The starting design was a 91-residue helical minibinder that lay with its first and third helices against ribosome-binding factor A from unclassified Candidatus Omnitrophota. All structures and binding outcomes here were computed, and none was measured.

Target: MGRIDRVNQEVKKEVSRVIFQELSDPRLSLVTITSVDVSRDLRNAKIKFSVLGEEKQIQAAQNALNSARGLIRKFVGKNVRMRYTPEINFEYDQSLASSARIDQTLQEIDDERQEDHSGNKEE

Starting binder: SPLEEDLERKKNFVQSLLDFGKEVAKVVLRQIKRKGKDELYADYSELEKIMKAAEDALNYAIANPTKDTYFEAYLNILAVMIAILEIIKGL

The binder's Phe13, Val14, Tyr70, Phe71 and Tyr74 gathered around target Phe20. Farther along, helix 1 formed salt bridges with target Glu108, Glu112 and Arg113, while helix 3 ran past target Thr32 and Leu52 to the loop around Leu96.

## Mutant 1: positions 71 and 74

Glutamine in place of Phe71 and asparagine in place of Tyr74 were predicted to destabilize the complex relative to the starting design. Both helix 3 rings had rested against target Phe20, and Tyr74 had also hydrogen-bonded to the backbone of target Val31. The mutant could not be placed reliably, so the loss of aromatic packing is only a plausible cause.

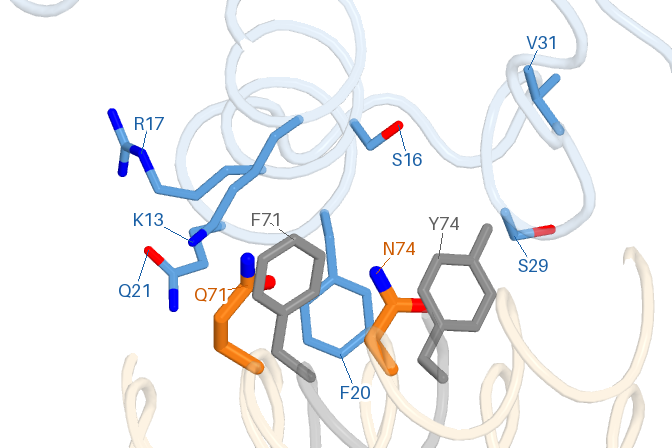
Glutamine in place of Phe71 and asparagine in place of Tyr74 near target Phe20 and Val31, with old side chains gray, new ones orange and target residues blue. These views use one predicted model apiece and draw its polar contacts as dashes; the text follows the consensus of the predictions, so the two can differ.

## Mutant 2: positions 13, 20 and 86

Leucine in place of Phe13, proline in place of the binder's Phe20 and tryptophan in place of Glu86 gave a predicted loss. The original residues had touched, respectively, target Phe20 and Ser29, Leu52 and Leu106, and Leu96. No dependable binding geometry emerged. Proline may have disrupted helix 1, but its effect was not isolated.

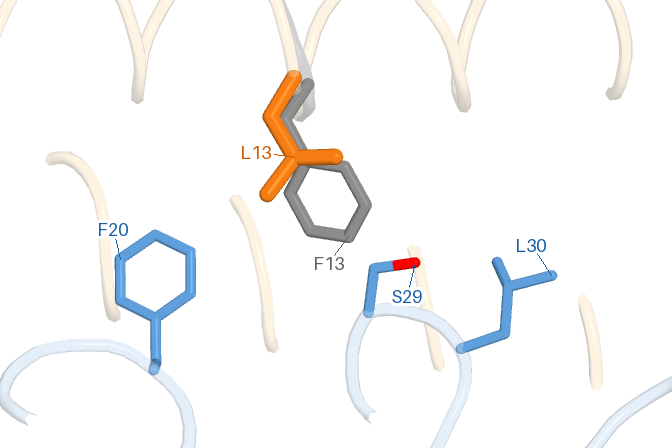
Leucine in place of Phe13, beside target Phe20, Ser29 and Leu30.

## Mutant 3: positions 17, 71 and 88

Aspartate in place of Leu17, with histidine in place of both Phe71 and Ile88, was strongly disfavored by the calculation. Leu17 had grazed target Leu30, Phe71 had covered the target helix from Lys13 to Phe20, and Ile88 had leaned on target Arg101. Making three hydrophobic positions more polar was probably costly, although the modelled placement was too uncertain to show new contacts.

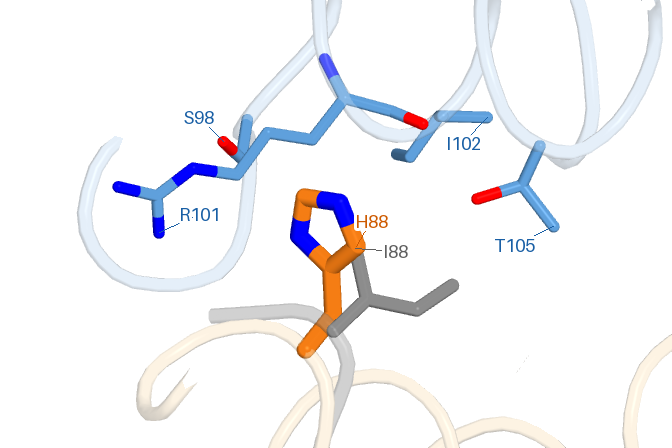
Histidine in place of Ile88, overlaid on the earlier design's pose near target Arg101, Ile102 and Thr105.

## Mutant 4: positions 81 and 86

With lysine in place of Met81 and histidine in place of Glu86, predicted binding was reduced. These helix 3 positions had packed against target Leu52 and Leu96, respectively. Without a trustworthy model of the new complex, neither substitution could be singled out, and the starting design remained the running best.

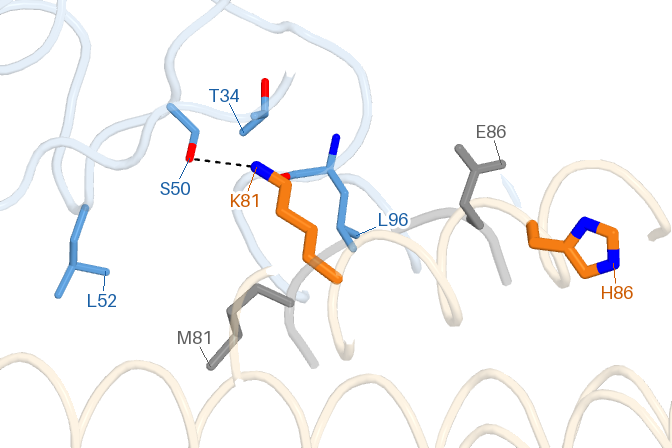
Lysine in place of Met81 and histidine in place of Glu86, with target Leu52 and Leu96.

## Mutant 5: positions 6 and 85

Tyrosine in place of Asp6 and methionine in place of Leu85 produced a large predicted gain. On helix 1, Asp6 had lacked a steady partner, whereas tyrosine hydrogen-bonded to the backbone of target Gln21. On helix 3, Leu85 had touched target Ile102, while methionine reached target Ser50, Leu52 and Leu96, perhaps because its longer, flexible chain fitted that largely nonpolar patch.

Binder Lys10 also gained a hydrogen bond to the target backbone, and Tyr74 lost one. Both substitutions were carried forward in the new running best.

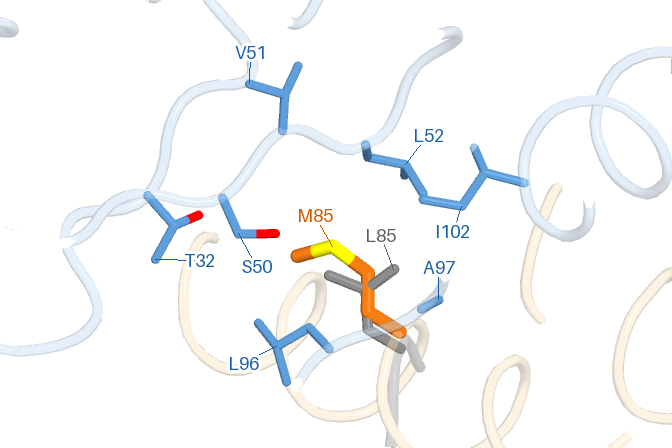
Methionine in place of Leu85, among target Ser50, Leu52, Leu96 and Ile102.

## Mutant 6: position 20

Asparagine in place of the binder's Phe20 was expected to hurt binding. The helix 1 ring had lain against target Leu52 and Leu106, but asparagine made no lasting contact. A small polar amide was presumably a poor match for two leucines. The binder's Gln31 and Arg34 also lost their bonds to target Glu108.

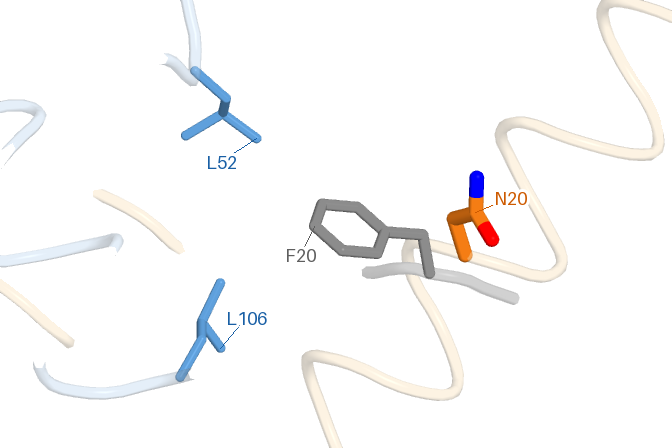
Asparagine in place of binder Phe20, near target Leu52 and Leu106.

## Mutant 7: positions 72 and 89

Predicted binding fell sharply with arginine in place of Glu72 and methionine in place of Lys89. The charge reversal removed a salt bridge to target Lys13. Methionine still lay along target Ser95 and Leu96, but had no amino group to keep lysine's hydrogen bond to the Ser95 backbone. Either lost polar link on helix 3 could have contributed.

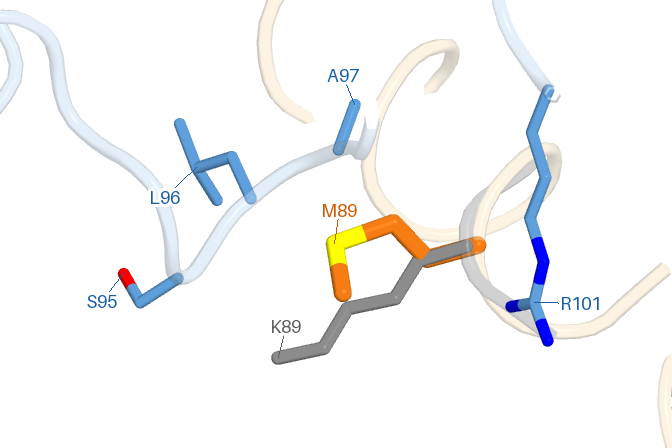
Methionine in place of Lys89, beside target Ser95, Leu96, Ala97 and Arg101.

## Mutant 8: position 14

Isoleucine in place of Val14 was predicted to destabilize the complex greatly. Both side chains packed against target Phe20. Elsewhere, binder Tyr74 regained its backbone hydrogen bond, while Val24, Arg34 and Met85 lost contacts with target Ile109, Glu108 and Ser50, respectively. The extra bulk may have nudged helix 1, though the local contacts did not explain so large a loss.

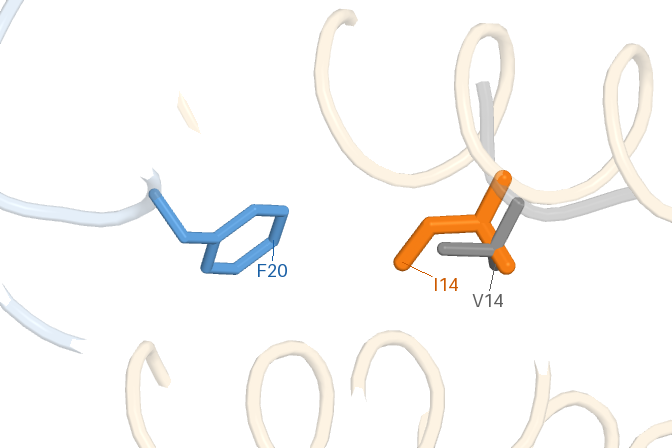
Isoleucine in place of Val14, next to target Phe20.

## Mutant 9: positions 31 and 78

Glutamate in place of Gln31 and tyrosine in place of Leu78 brought a large predicted loss. Gln31 had hydrogen-bonded to target Glu108, and glutamate, possibly repelled by that acid, found no partner. Tyrosine kept leucine's contact with target Thr32, added packing against target Lys12 and Ile33, and bonded to the Ile33 backbone. Meanwhile, the salt bridges from binder Glu23 and Arg34 disappeared, so local additions came with losses elsewhere.

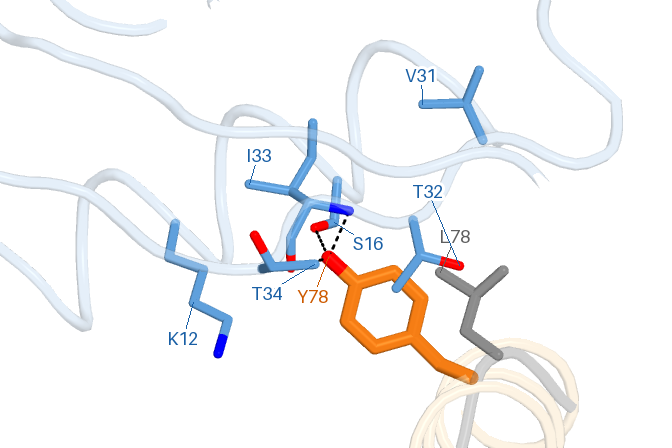
Tyrosine in place of Leu78, with target Lys12, Thr32 and Ile33.

## Mutant 10: position 30

The calculation disfavored threonine in place of Arg30. Arginine had extended from helix 1 to form a salt bridge with target Glu112, whereas threonine had no steady contact. Length and positive charge both seemed useful opposite this acidic stretch.

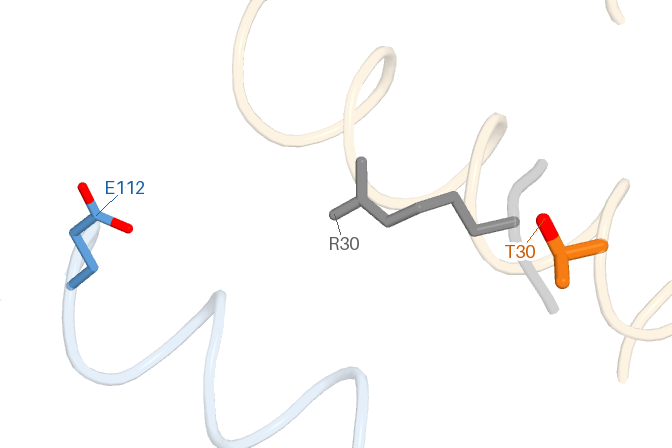
Threonine in place of Arg30, near target Glu112.

## Mutant 11: position 31

Histidine in place of Gln31 greatly reduced predicted binding. Like glutamine, it hydrogen-bonded to target Glu108, but neighboring binder Arg34 lost its salt bridge to that residue, and Ile88 left target Ala97. The rigid ring may have disturbed the arrangement around Glu108, although the size of the loss remained hard to explain.

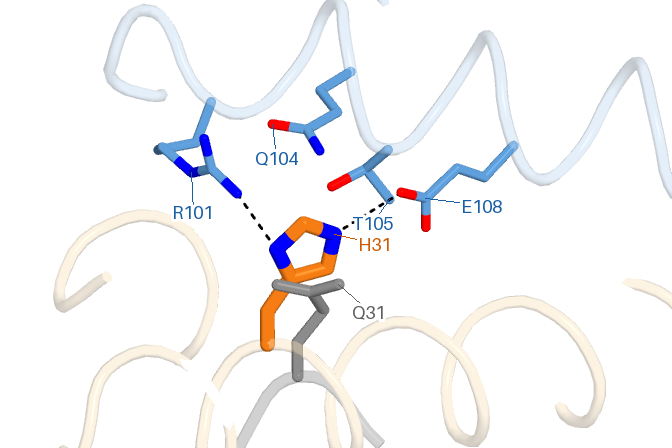
Histidine in place of Gln31, beside target Gln104, Thr105 and Glu108.

## Mutant 12: positions 13 and 70

Threonine in place of Phe13 and methionine in place of Tyr70 were expected to hurt considerably. Phe13 had packed against target Phe20 and Ser29, while threonine only brushed Ser29 and Leu30. Methionine preserved tyrosine's contact with target Phe20. Helix 1 also lost contacts with target Ile109 and Arg113, suggesting that the pair altered how it was seated.

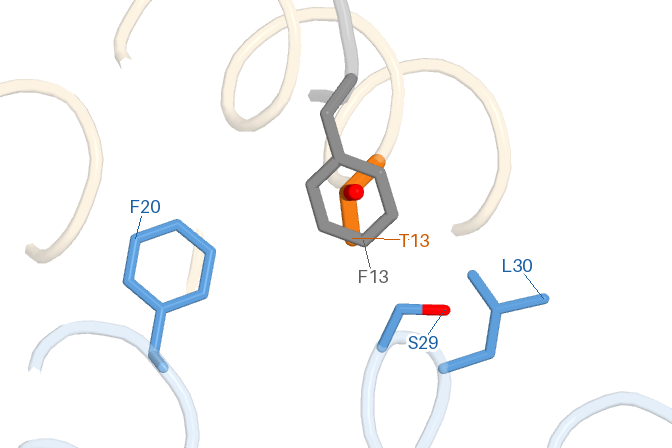
Threonine in place of Phe13, near target Phe20, Ser29 and Leu30.

## Mutant 13: positions 30 and 34

Lysine in place of Arg30 and valine in place of Arg34 led to a predicted loss. Lysine maintained the salt bridge to target Glu112, but short, uncharged valine could not replace the one to target Glu108. That missing bridge is a reasonable suspect, though several packing contacts elsewhere vanished too.

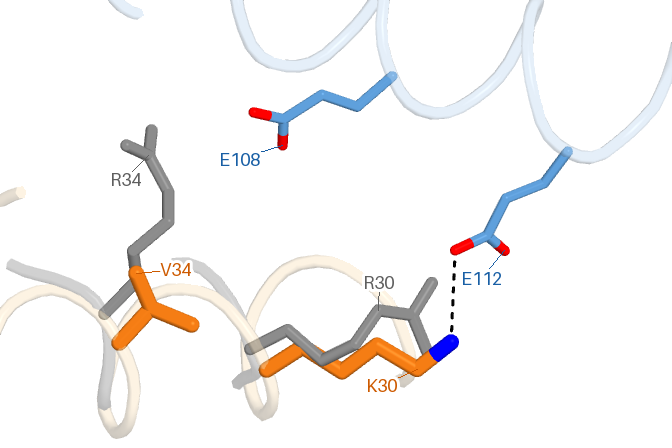
Lysine in place of Arg30 and valine in place of Arg34, with target Glu108 and Glu112.

## Mutant 14: positions 14 and 72

Isoleucine in place of Val14, now paired with aspartate in place of Glu72, was disfavored by the calculation. Isoleucine again touched target Phe20, and binder Arg34 again lost its bridge to target Glu108. Aspartate kept the negative charge but lost the bridge to target Lys13, probably for lack of reach. The contacts did not reveal why the pair cost less than isoleucine alone.

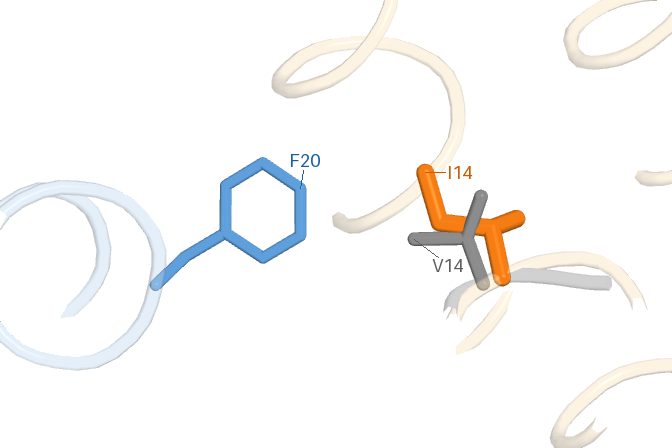
Isoleucine in place of Val14, shown with target Phe20.

## Mutant 15: position 13

With lysine in place of Phe13, predicted binding improved. The ring had touched target Phe20 and Ser29, and lysine still packed against Phe20, presumably through its long hydrocarbon stem. New contacts linked binder Glu23, Gln31 and Ile84 to target Ile109, Thr105 and Leu52, respectively. A flexible chain with more reach than threonine may have let both helices settle better. This mutant became the running best.

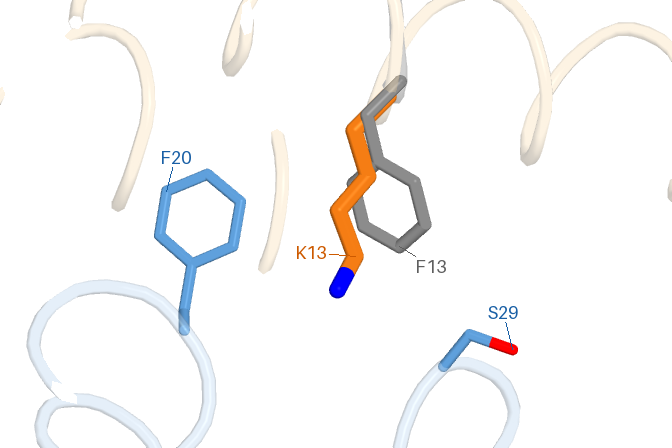
Lysine in place of Phe13, beside target Phe20 and Ser29.

## Mutant 16: positions 50 and 55

Lysine in place of Ile50 and glutamine in place of Glu55 left predicted binding essentially unchanged. Both positions lay on helix 2 and had no steady contact with the target before or after. The running best stayed as it was.

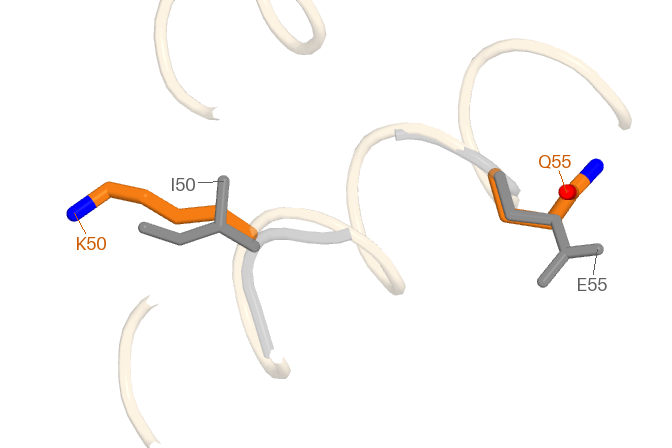
Lysine in place of Ile50 and glutamine in place of Glu55, with no target residue close enough to draw.

## Mutant 17: positions 50, 55 and 81

Lysine in place of Ile50, glutamine in place of Glu55 and arginine in place of Met81 were together predicted to stabilize the complex. The helix 2 pair again made no steady contact and had been neutral alone, which pointed to arginine as the source of the gain.

In the running best, Met81 had only skimmed target Thr32 and Leu52. Arginine packed against target Leu30 and hydrogen-bonded to Thr32 and the backbone of Ser29 and Val31. Its guanidinium group can donate hydrogen bonds in several directions, which may have mattered more than charge, although the earlier lysine here was never tested alone. All three substitutions were carried forward.

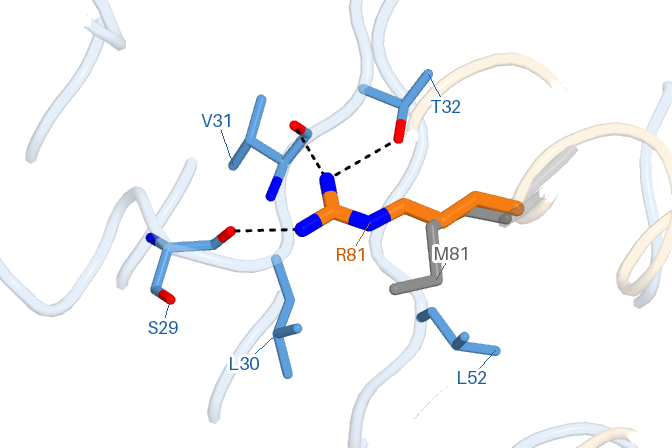
Arginine in place of Met81, among target Ser29, Leu30, Val31 and Thr32.

## Mutant 18: position 6

Glutamine in place of Tyr6 made no appreciable difference to predicted binding and was not kept. Tyrosine's hydrogen bond to the backbone of target Gln21 disappeared, and glutamine found no steady partner. That bond therefore seemed dispensable, suggesting that mutant 5 owed more to Met85 or to the removal of Asp6.

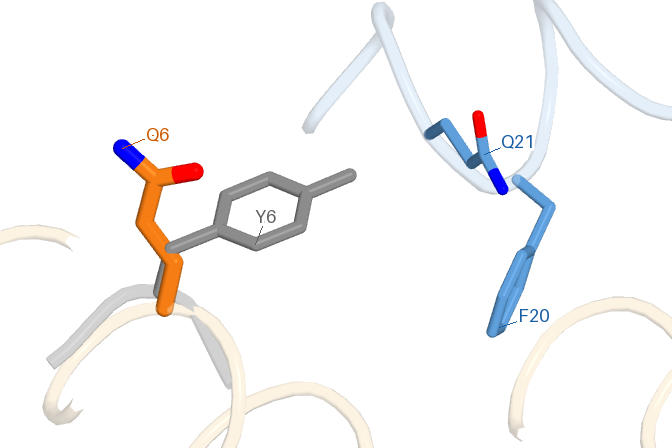
Glutamine in place of Tyr6, near target Phe20 and Gln21.

## The overall best and the target's preferences

Mutant 17 was the overall best, with a large predicted gain over the start. It carried Tyr6, Lys13, Lys50, Gln55, Arg81 and Met85.

Final binder: SPLEEYLERKKNKVQSLLDFGKEVAKVVLRQIKRKGKDELYADYSELEKKMKAAQDALNYAIANPTKDTYFEAYLNILAVRIAIMEIIKGL

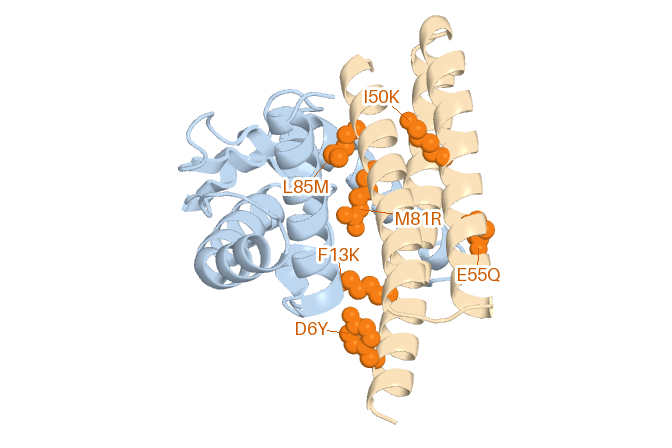
The whole final complex, with the target pale blue, the binder pale orange and side chains that differ from the start as orange spheres.

The predictions favored a binder that surrounded target Phe20 with aromatic residues at 70, 71 and 74 and a compact valine at 14, with a long, flexible lysine at 13 nearby. Around target Leu52, they favored hydrophobic packing from binder Phe20 and Met85. Between those patches, arginine at 81 supplied hydrogen bonds to the target segment from Ser29 to Thr32.

The preferred polar contacts matched both charge and reach: long basic side chains at binder positions 30 and 34 and glutamine at 31 facing target Glu108 and Glu112, glutamate at 72 facing target Lys13, and lysine at 89 facing the backbone of target Ser95. Several of these preferences rested on combined substitutions and so were less certain.

Binder positions 6, 50 and 55 tolerated change. The calculations argued against extra bulk at 14, a small polar residue at 20, histidine at 31, and substitutions that removed the salt bridges or stripped the helix 3 aromatic cluster.